Designing a minibinder against a copper amine oxidase N-terminal domain-containing protein

The binder covered a surface where helices and strands form a hydrophobic patch rimmed by charged side chains. The target was a copper amine oxidase N-terminal domain-containing protein from Sinanaerobacter chloroacetimidivorans, possibly just one domain of it. Every structure and outcome here is a prediction from a modelled interface, and none was measured.

Target sequence: MTDVIAQSSEIKVKYNGTYLTFDQPPVNQDGSVLVPMKVIFEAIGAALTWDPAEKKVTAILGDKTIVLVIGNQTATVNGVPQTLSVPAKLINSRTMVPVRFVSESLDADVSWDQTTKTVIIKN

Starting binder, 87 residues: QHHHLSEEKREALRELYEWRGAFEEQIFRIGRELERDEREERRRRGQLSERERERARERRRRRKEILLIYPLLAFATEFAIDQLEAQ

Co-folded model of the target and the binder:
């Protein structure tokens, strides 16, 4: 009855040798591992700043700079405006993303270790 | 005075929650399309012309870039929510 490997039954994520800590656990949904996006972006070094006077967020990751101004319904990616006309959806406290898609977009190698139930990301 | 700030904050939070939901929907929708395209490309590997293979690779590359942008936008949105709630 006791399964030592699956004691927590937890999916883990290891980024460049370091296990990431999640306040919402990774889940497997139809063969895709989903993780809280915040944890992944913080681990890869995304920088965020907030300007309360302009109600503006700036996010920098590598060669990408995203600027989002609340109330204007616009965002820019490296200065190029993006029109964000998408349906509203009621949502819980965390946005979950397929870890493979984010990791592949960063040109990182992604693999799965079945023995440890671990997604391994190296770049 | 606090009352007015709270109403403006409430409006801003509502907008941010709507944006977060929209970005999440795009992430999953585009992710599913990418997985489908990858499966189809693998199944038809020997049957596509060189031009068709080049167009498929371009489509996949473009979708992968979008799958980084939408999560980054959602991340910035969540950060803005946290900042407003701490205010």
């Amino acid at each position: 009855m006791t399964d030592v490997i699956a004691q927590s039954s937890e999916i883990k994520v290891k980024y460049n040798g370091t296990y990431l800590t999640f306040d919402q656990p990774p889940v497997n949904q139809d063969g895709s591992v989903l993780v809280p996006m915040k944890v992944i972006f913080e681990a890869i070094g995304a920088a965020l700043t907030w300007d309360p006077a302009e109600k503006k967020v700036t996010a920098i990751l590598g060669d990408k700079t995203i600027v989002l101004v609340i109330g204007n319904q616009t965002a820019t990616v490296n200065g190029v405006p993006q029109t964000l006309s998408v349906p509203a959806k009621l949502i819980n406290s965390r946005t979950m993303v397929p870890v493979r898609f984010v990791s592949e977009s960063l040109d990182a190698d992604v693999s799965w270790d079945q023995t440890t139930k671990t997604v391994i990301i190296k770049n | 005075q606090h009352h007015h700030l709270s109403e403006e904050k409430r409006e801003a939070l509502r907008e941010l929650y709507e944006w977060r939901g929209a970005f999440e929907e795009q992430i999953f929708r585009i992710g599913r399309e990418l997985e489908r395209d990858e499966r189809e490309e693998r199944r038809r590997r020997g049957q596509l012309s060189e031009r068709e293979r080049e167009r498929a690779r371009e489509r996949r590359r473009r979708r992968k870039e979008i799958l980084l942008i939408y999560p980054l936008l959602a991340f910035a949105t969540e950060f803005a929510i946290d900042q407003l709630e701490a205010q």

The binder's second helix lay across the target's Met37, Phe41, Leu48, Trp50 and Ile66. Its first helix ran alongside, reaching the target's Ile70, Leu84 and Phe101. Each trial made one or more substitutions in the running best and was compared with it.

Trial 1 combined A12D and E24M, and computed binding went up. In the first helix, Ala12 had only grazed the target's Ile70, whereas Asp12 rested against it and formed a salt bridge with the target's Lys55. Met24 traded the glutamate's contact with the target's Thr95 for a hydrophobic one with Met37. Either change could have helped, and both were carried forward.

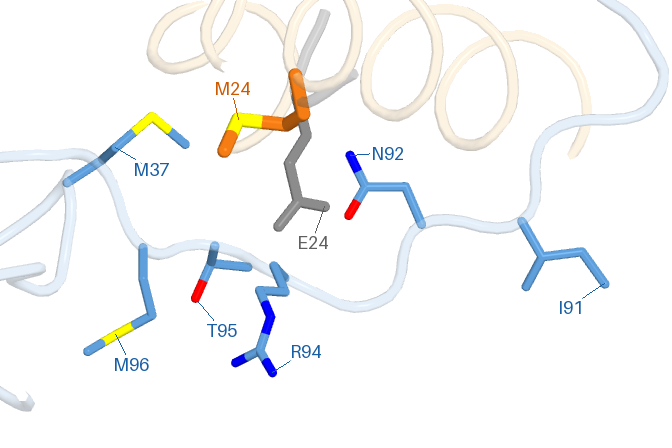
E24M near the target's Met37 and Thr95, with the old side chain gray, the new one orange and target residues blue. In every panel, a dashed line is a polar contact in that particular model; a bond that most other predictions lack is treated as absent in the text.

Trial 2 made E15T, E35D, L73R and L84F, and computed binding went down sharply. The variant could not be placed reliably on the target. Previously, Glu15 had hydrogen-bonded to the backbone of the target's Gly71, Glu35 had paired with its Arg100, and Leu73 had leaned on its Ile66. Putting a charge against that isoleucine was a plausible cause, though no substitution could be singled out.

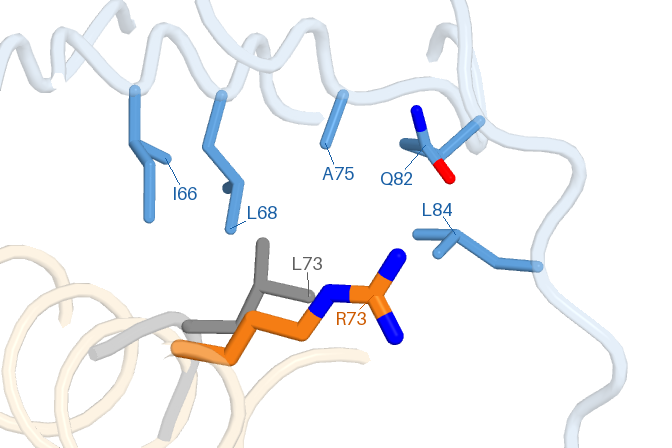
L73R laid onto the earlier pose, near the target's Ile66 and Leu68.

With R32H in trial 3, computed binding stayed about level. Arg32, in the first helix, had no lasting partner, and histidine only brushed the target's Phe101. The running best was unchanged.

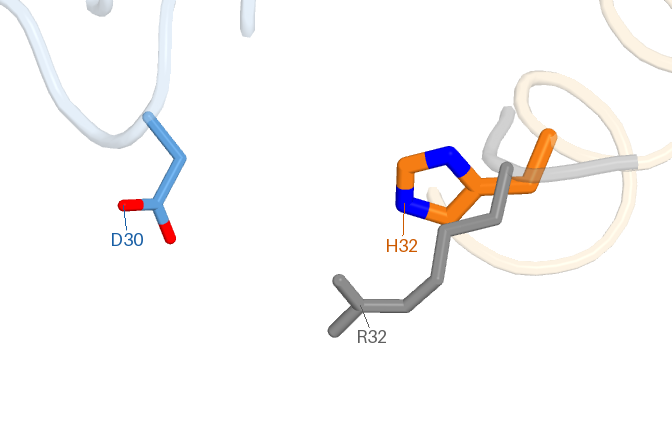
R32H near the target's Asp30.

Trial 4 made I69T, and computed binding went up. This second-helix position touched the target's Val77 before and after, so its own contact did not explain the gain. Threonine keeps isoleucine's branched shape but is smaller and more polar, which may have suited a spot near the target's Lys64. Elsewhere, the binder's Ile30 reached the target's Phe101. Thr69 was kept.

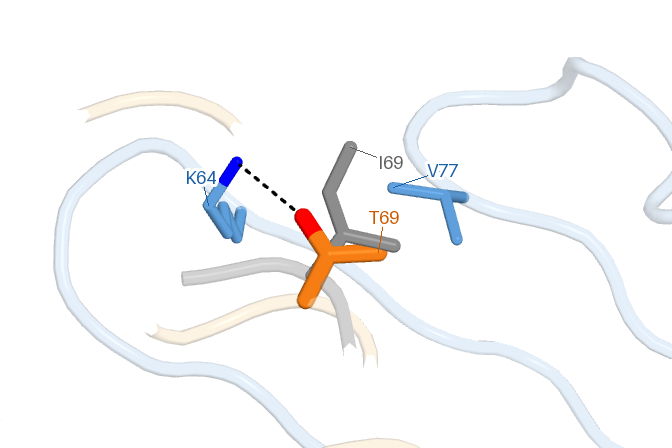
I69T beside the target's Lys64 and Val77.

E18Y and G21E, in trial 5, left computed binding essentially where it was. Both first-helix positions had been marginal contacts. Tyr18 now met the target's Leu90, and Glu21 formed a salt bridge with its Arg94. Contacts on an exposed loop may barely repay the cost of displacing water, and neither substitution was kept.

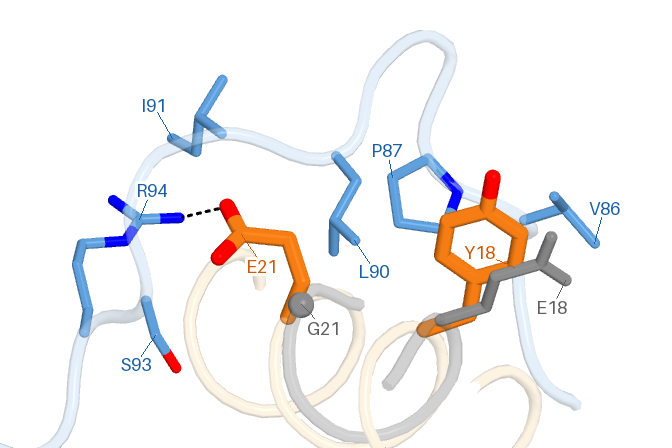
G21E and E18Y near the target's Pro87, Leu90 and Arg94.

Trial 6 paired D12E with E78K, and computed binding went far down. Glu12 preserved the salt bridge to the target's Lys55. Lys78, in the second helix, still touched the target's Thr95 and also reached Met37, but it reversed a charge near the target's Lys38. Repulsion was a reasonable suspect, although the pair was not separated.

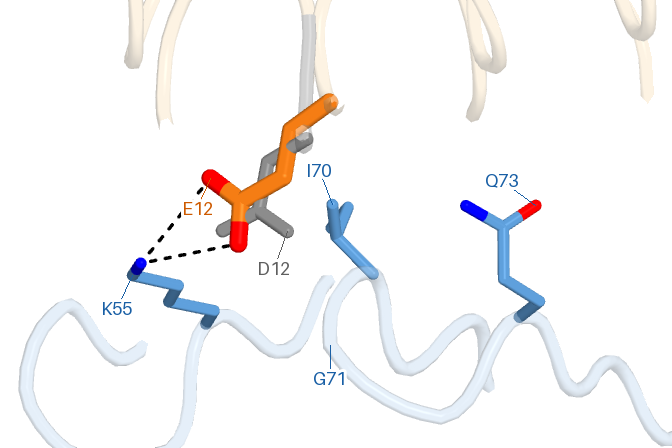
D12E beside the target's Lys55 and Ile70.

After E25A and A74K in trial 7, computed binding went down steeply. Glu25 had only skimmed the target's Pro87, so alanine gave up little visible contact. Ala74 had sat against the target's Met37, whereas lysine lost that contact and strayed toward Arg94 and Thr95. The binder's Met24 also left Met37, suggesting that a long, charged side chain disrupted this hydrophobic spot.

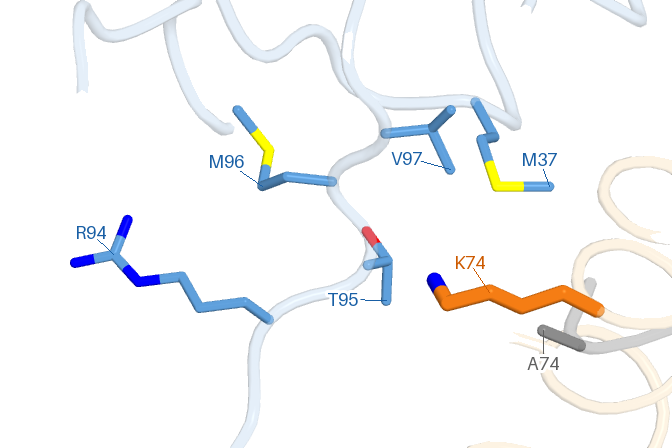
A74K among the target's Met37, Arg94 and Thr95.

Trial 8 made L73K alone, and computed binding went down by a wide margin. Leucine had nestled against the target's Ile66 and Val77. The variant adopted a different pose, with Lys73 beside the target's Leu20, Thr21 and Phe22. Together with the arginine in trial 2, this suggested that the original site could not accommodate a positive charge.

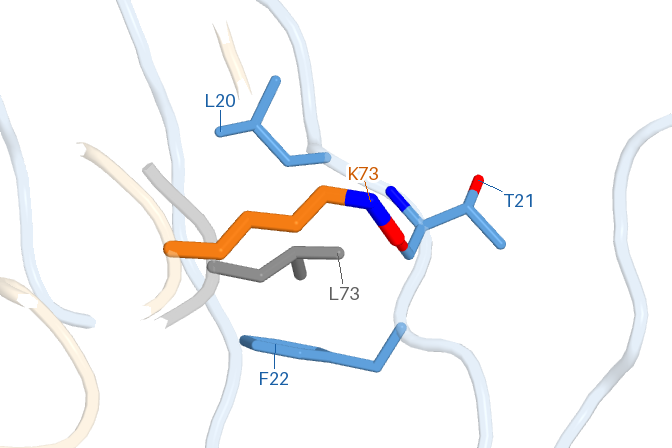
L73K near the target's Leu20, Thr21 and Phe22, with the old binder laid onto the new pose.

Trial 9 brought E15I, Y17Q, E18Q and E65R, and computed binding went up. Ile15 lay lightly against the target's Ile70 and Gln73, Gln17 approached the loop around its Ile91, and Gln18 met its Leu90. Arg65 retained the backbone hydrogen bond that glutamate had made to the target's Lys64. The binder's Trp19 also gained contact with the target's Ile70. Credit could not be divided, and all four entered the running best.

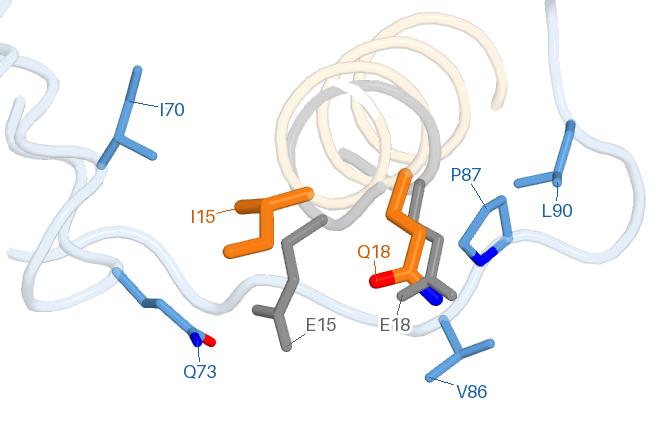
E15I and E18Q near the target's Ile70, Gln73 and Leu90.

Trial 10 applied R32H to this newer design, and computed binding went down. Neither side chain held a target contact, although the binder's Arg20 lost its hydrogen bond to the backbone of the target's Ile91. Any effect was probably indirect, perhaps because histidine favors a helix less than arginine does, a cost the earlier design may have absorbed.

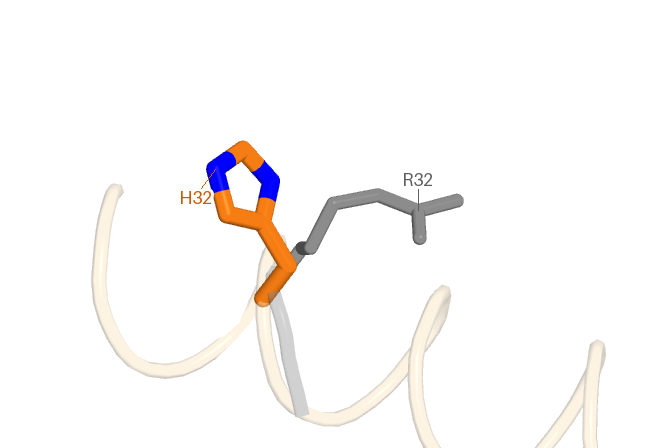
R32H, with no target residue close enough to be drawn.

When trial 11 combined R32H with K64S, computed binding went down heavily. The binder's Lys64, in the second helix, had formed a salt bridge with the target's Asp107. Serine still touched the target's Glu104 but had no charge to offer. The drop exceeded that of R32H alone, suggesting that this acidic edge needed a positive partner.

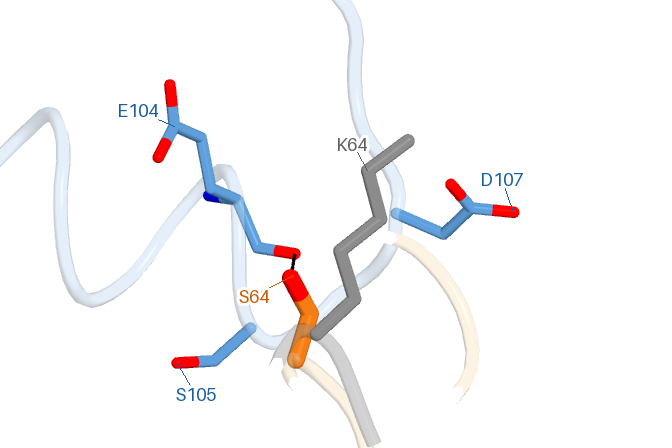
K64S facing the target's Glu104, Ser105 and Asp107.

Trial 12 made F75V, and computed binding went a long way down. Valine touched the same target residues as phenylalanine: Met37, Lys38, Phe41 and Leu48. Being much smaller, it probably left this central pocket underfilled, which a list of neighbors would not reveal.

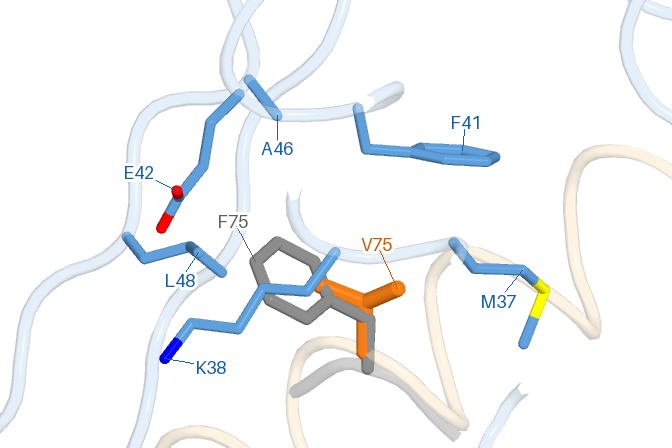
F75V among the target's Met37, Lys38, Phe41 and Leu48.

D12E, R20Y, A22R and L34M made up trial 13, in which computed binding went down severely. Glu12 held on to the target's Lys55, and Tyr20 moved a backbone hydrogen bond from the target's Ile91 to Arg94. Arg22 and Met34 both broadened their contacts. However, the binder's Met24, Ala74 and Phe75 all lost the target's Met37, so peripheral gains may have come at the center's expense.

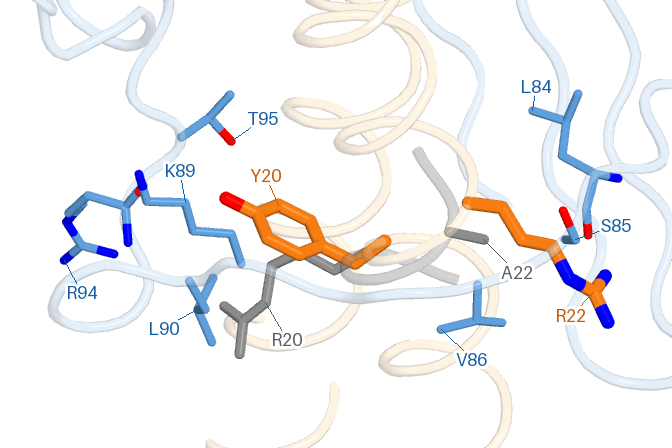
R20Y and A22R near the target's Leu84, Ser85, Arg94 and Thr95.

In trial 14, R32H came with L84I, and computed binding went down. His32 again had no partner, while Ile84, near the binder's C-terminus, lay against the target's Trp50 as leucine had. The result resembled R32H alone, so the isoleucine showed no clear effect of its own.

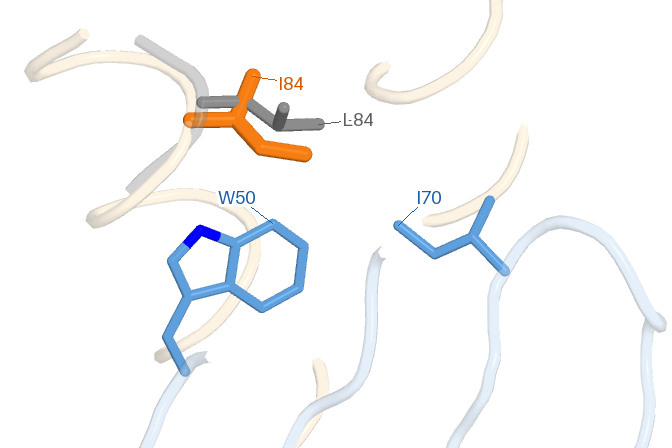
L84I beside the target's Trp50 and Ile70.

Computed binding went far down with F28Y and F75V in trial 15. No dependable pose emerged. Phe28, in the first helix, had lacked a stable target contact, and adding a hydroxyl evidently did not make up for the smaller side chain at 75.

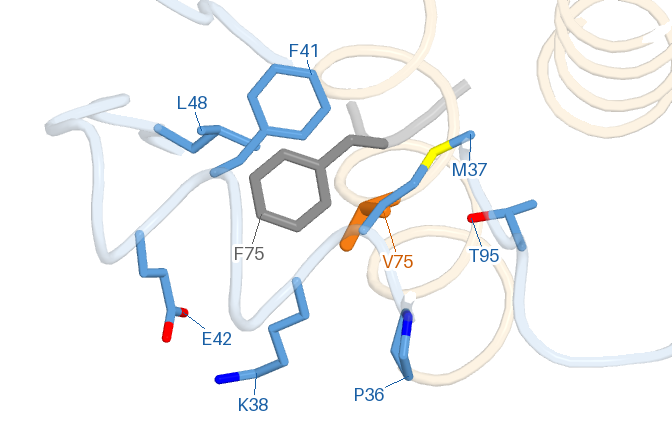
F75V laid onto the earlier pose, near the target's Met37, Phe41 and Leu48.

Trial 16 introduced L72Q and F79H, and computed binding went down drastically. Again the binder's placement was uncertain. Leu72 had sat among the target's Phe41, Ala59 and Ile66, and Phe79 had covered its Leu48, Trp50 and Val57. Both substitutions put polar groups on hydrophobic surface, and either could have been responsible.

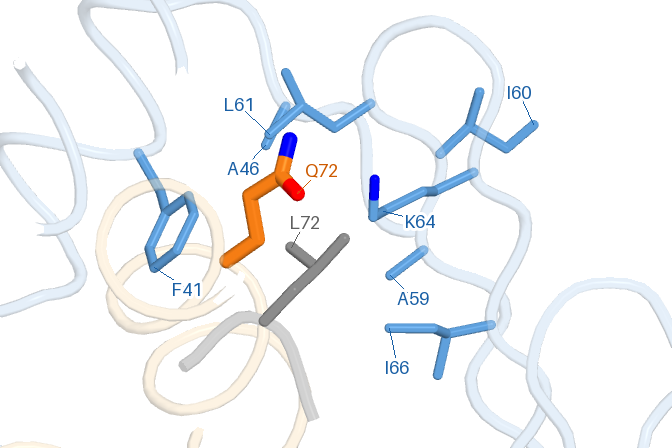
L72Q laid onto the earlier pose, near the target's Phe41, Ala59 and Ile66.

Trial 17 joined P71L to F75V, and computed binding went up. Leu71 kept proline's contacts with the target's Phe41 and Val97 but lost Phe101, while Val75 retained phenylalanine's neighbors. F75V alone had fared badly in the same background, so P71L made the difference. Leucine may have supplied the missing bulk from one helical turn away, and it restored a backbone amide hydrogen that proline lacks. P71L was never tried alone, and both were carried forward.

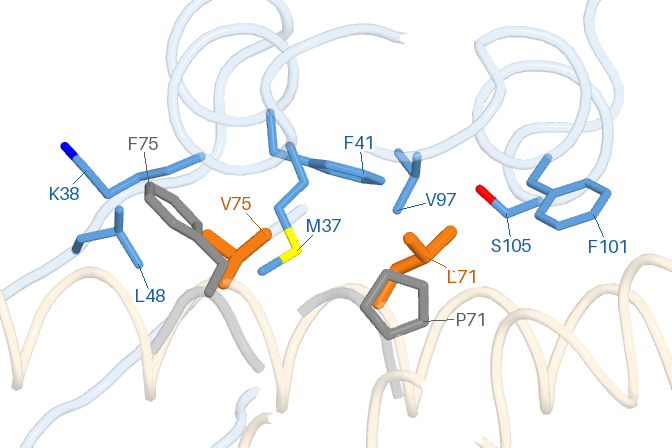
F75V and P71L near the target's Met37, Phe41 and Val97.

With R20N and T69Y in trial 18, computed binding went down. Arg20 had lain against the target's Met37 and Thr95, while the shorter asparagine only grazed Asn92 and Thr95. Tyr69 touched more of the target and hydrogen-bonded to its Asn78, but lost threonine's hydrogen bond to the target's Lys64. Either loss could have mattered, and neither substitution was kept.

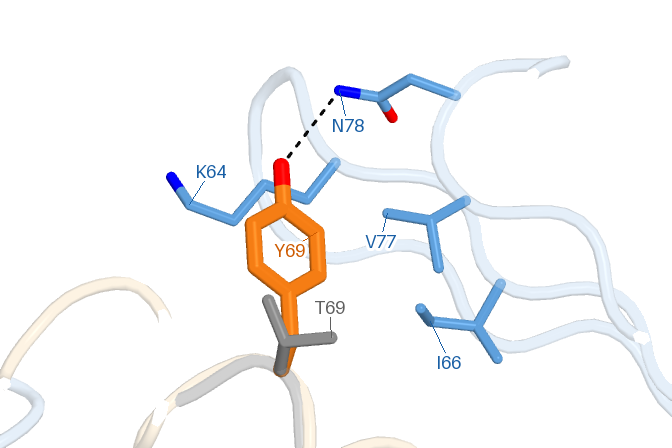
T69Y among the target's Lys64, Ile66, Val77 and Asn78.

The best design overall came from trial 17 and carried A12D, E15I, Y17Q, E18Q, E24M, E65R, I69T, P71L and F75V. Its computed binding was far above the starting binder's, and its interface was predicted with confidence.

Final binder: QHHHLSEEKREDLRILQQWRGAFMEQIFRIGRELERDEREERRRRGQLSERERERARERRRRRKRILLTYLLLAVATEFAIDQLEAQ

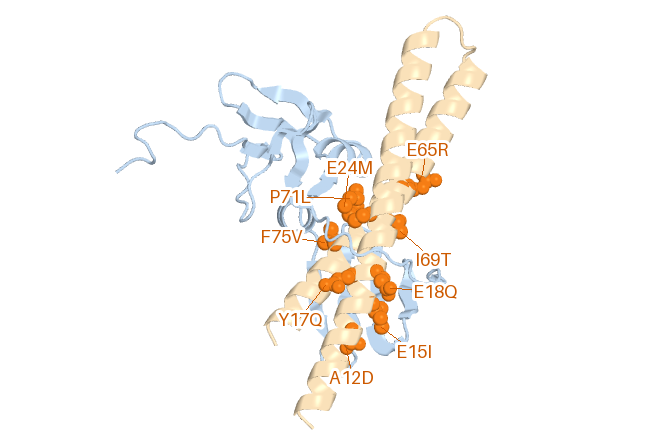
The final complex, with the target pale blue, the binder pale orange and side chains that differ from the start as orange spheres.

The predictions favored a continuous hydrophobic face on the binder's second helix: Leu71, Leu72, Leu73, Ala74, Val75 and Phe79, covering the target's Met37, Phe41, Leu48, Trp50 and Ile66. Positions 71 and 75 were best chosen together, since valine at 75 was tolerated only alongside leucine at 71. From the first helix, Trp19 covered the target's Leu68 and Ile70, and Met24 joined the cluster around its Met37.

At the rim, the predictions favored small, polar Thr69 and complementary charges: Asp12 facing the target's Lys55, the binder's Lys64 facing Glu104 and Asp107, and Glu78 and Asp82 near the target's Lys38. They argued against a positive charge at binder position 73 and against removing the one at 64. Less certainly, because other substitutions came along, they also disfavored lysine at 74 or 78, polar residues at 72 and 79, and peripheral contacts gained at the cost of the target's Met37.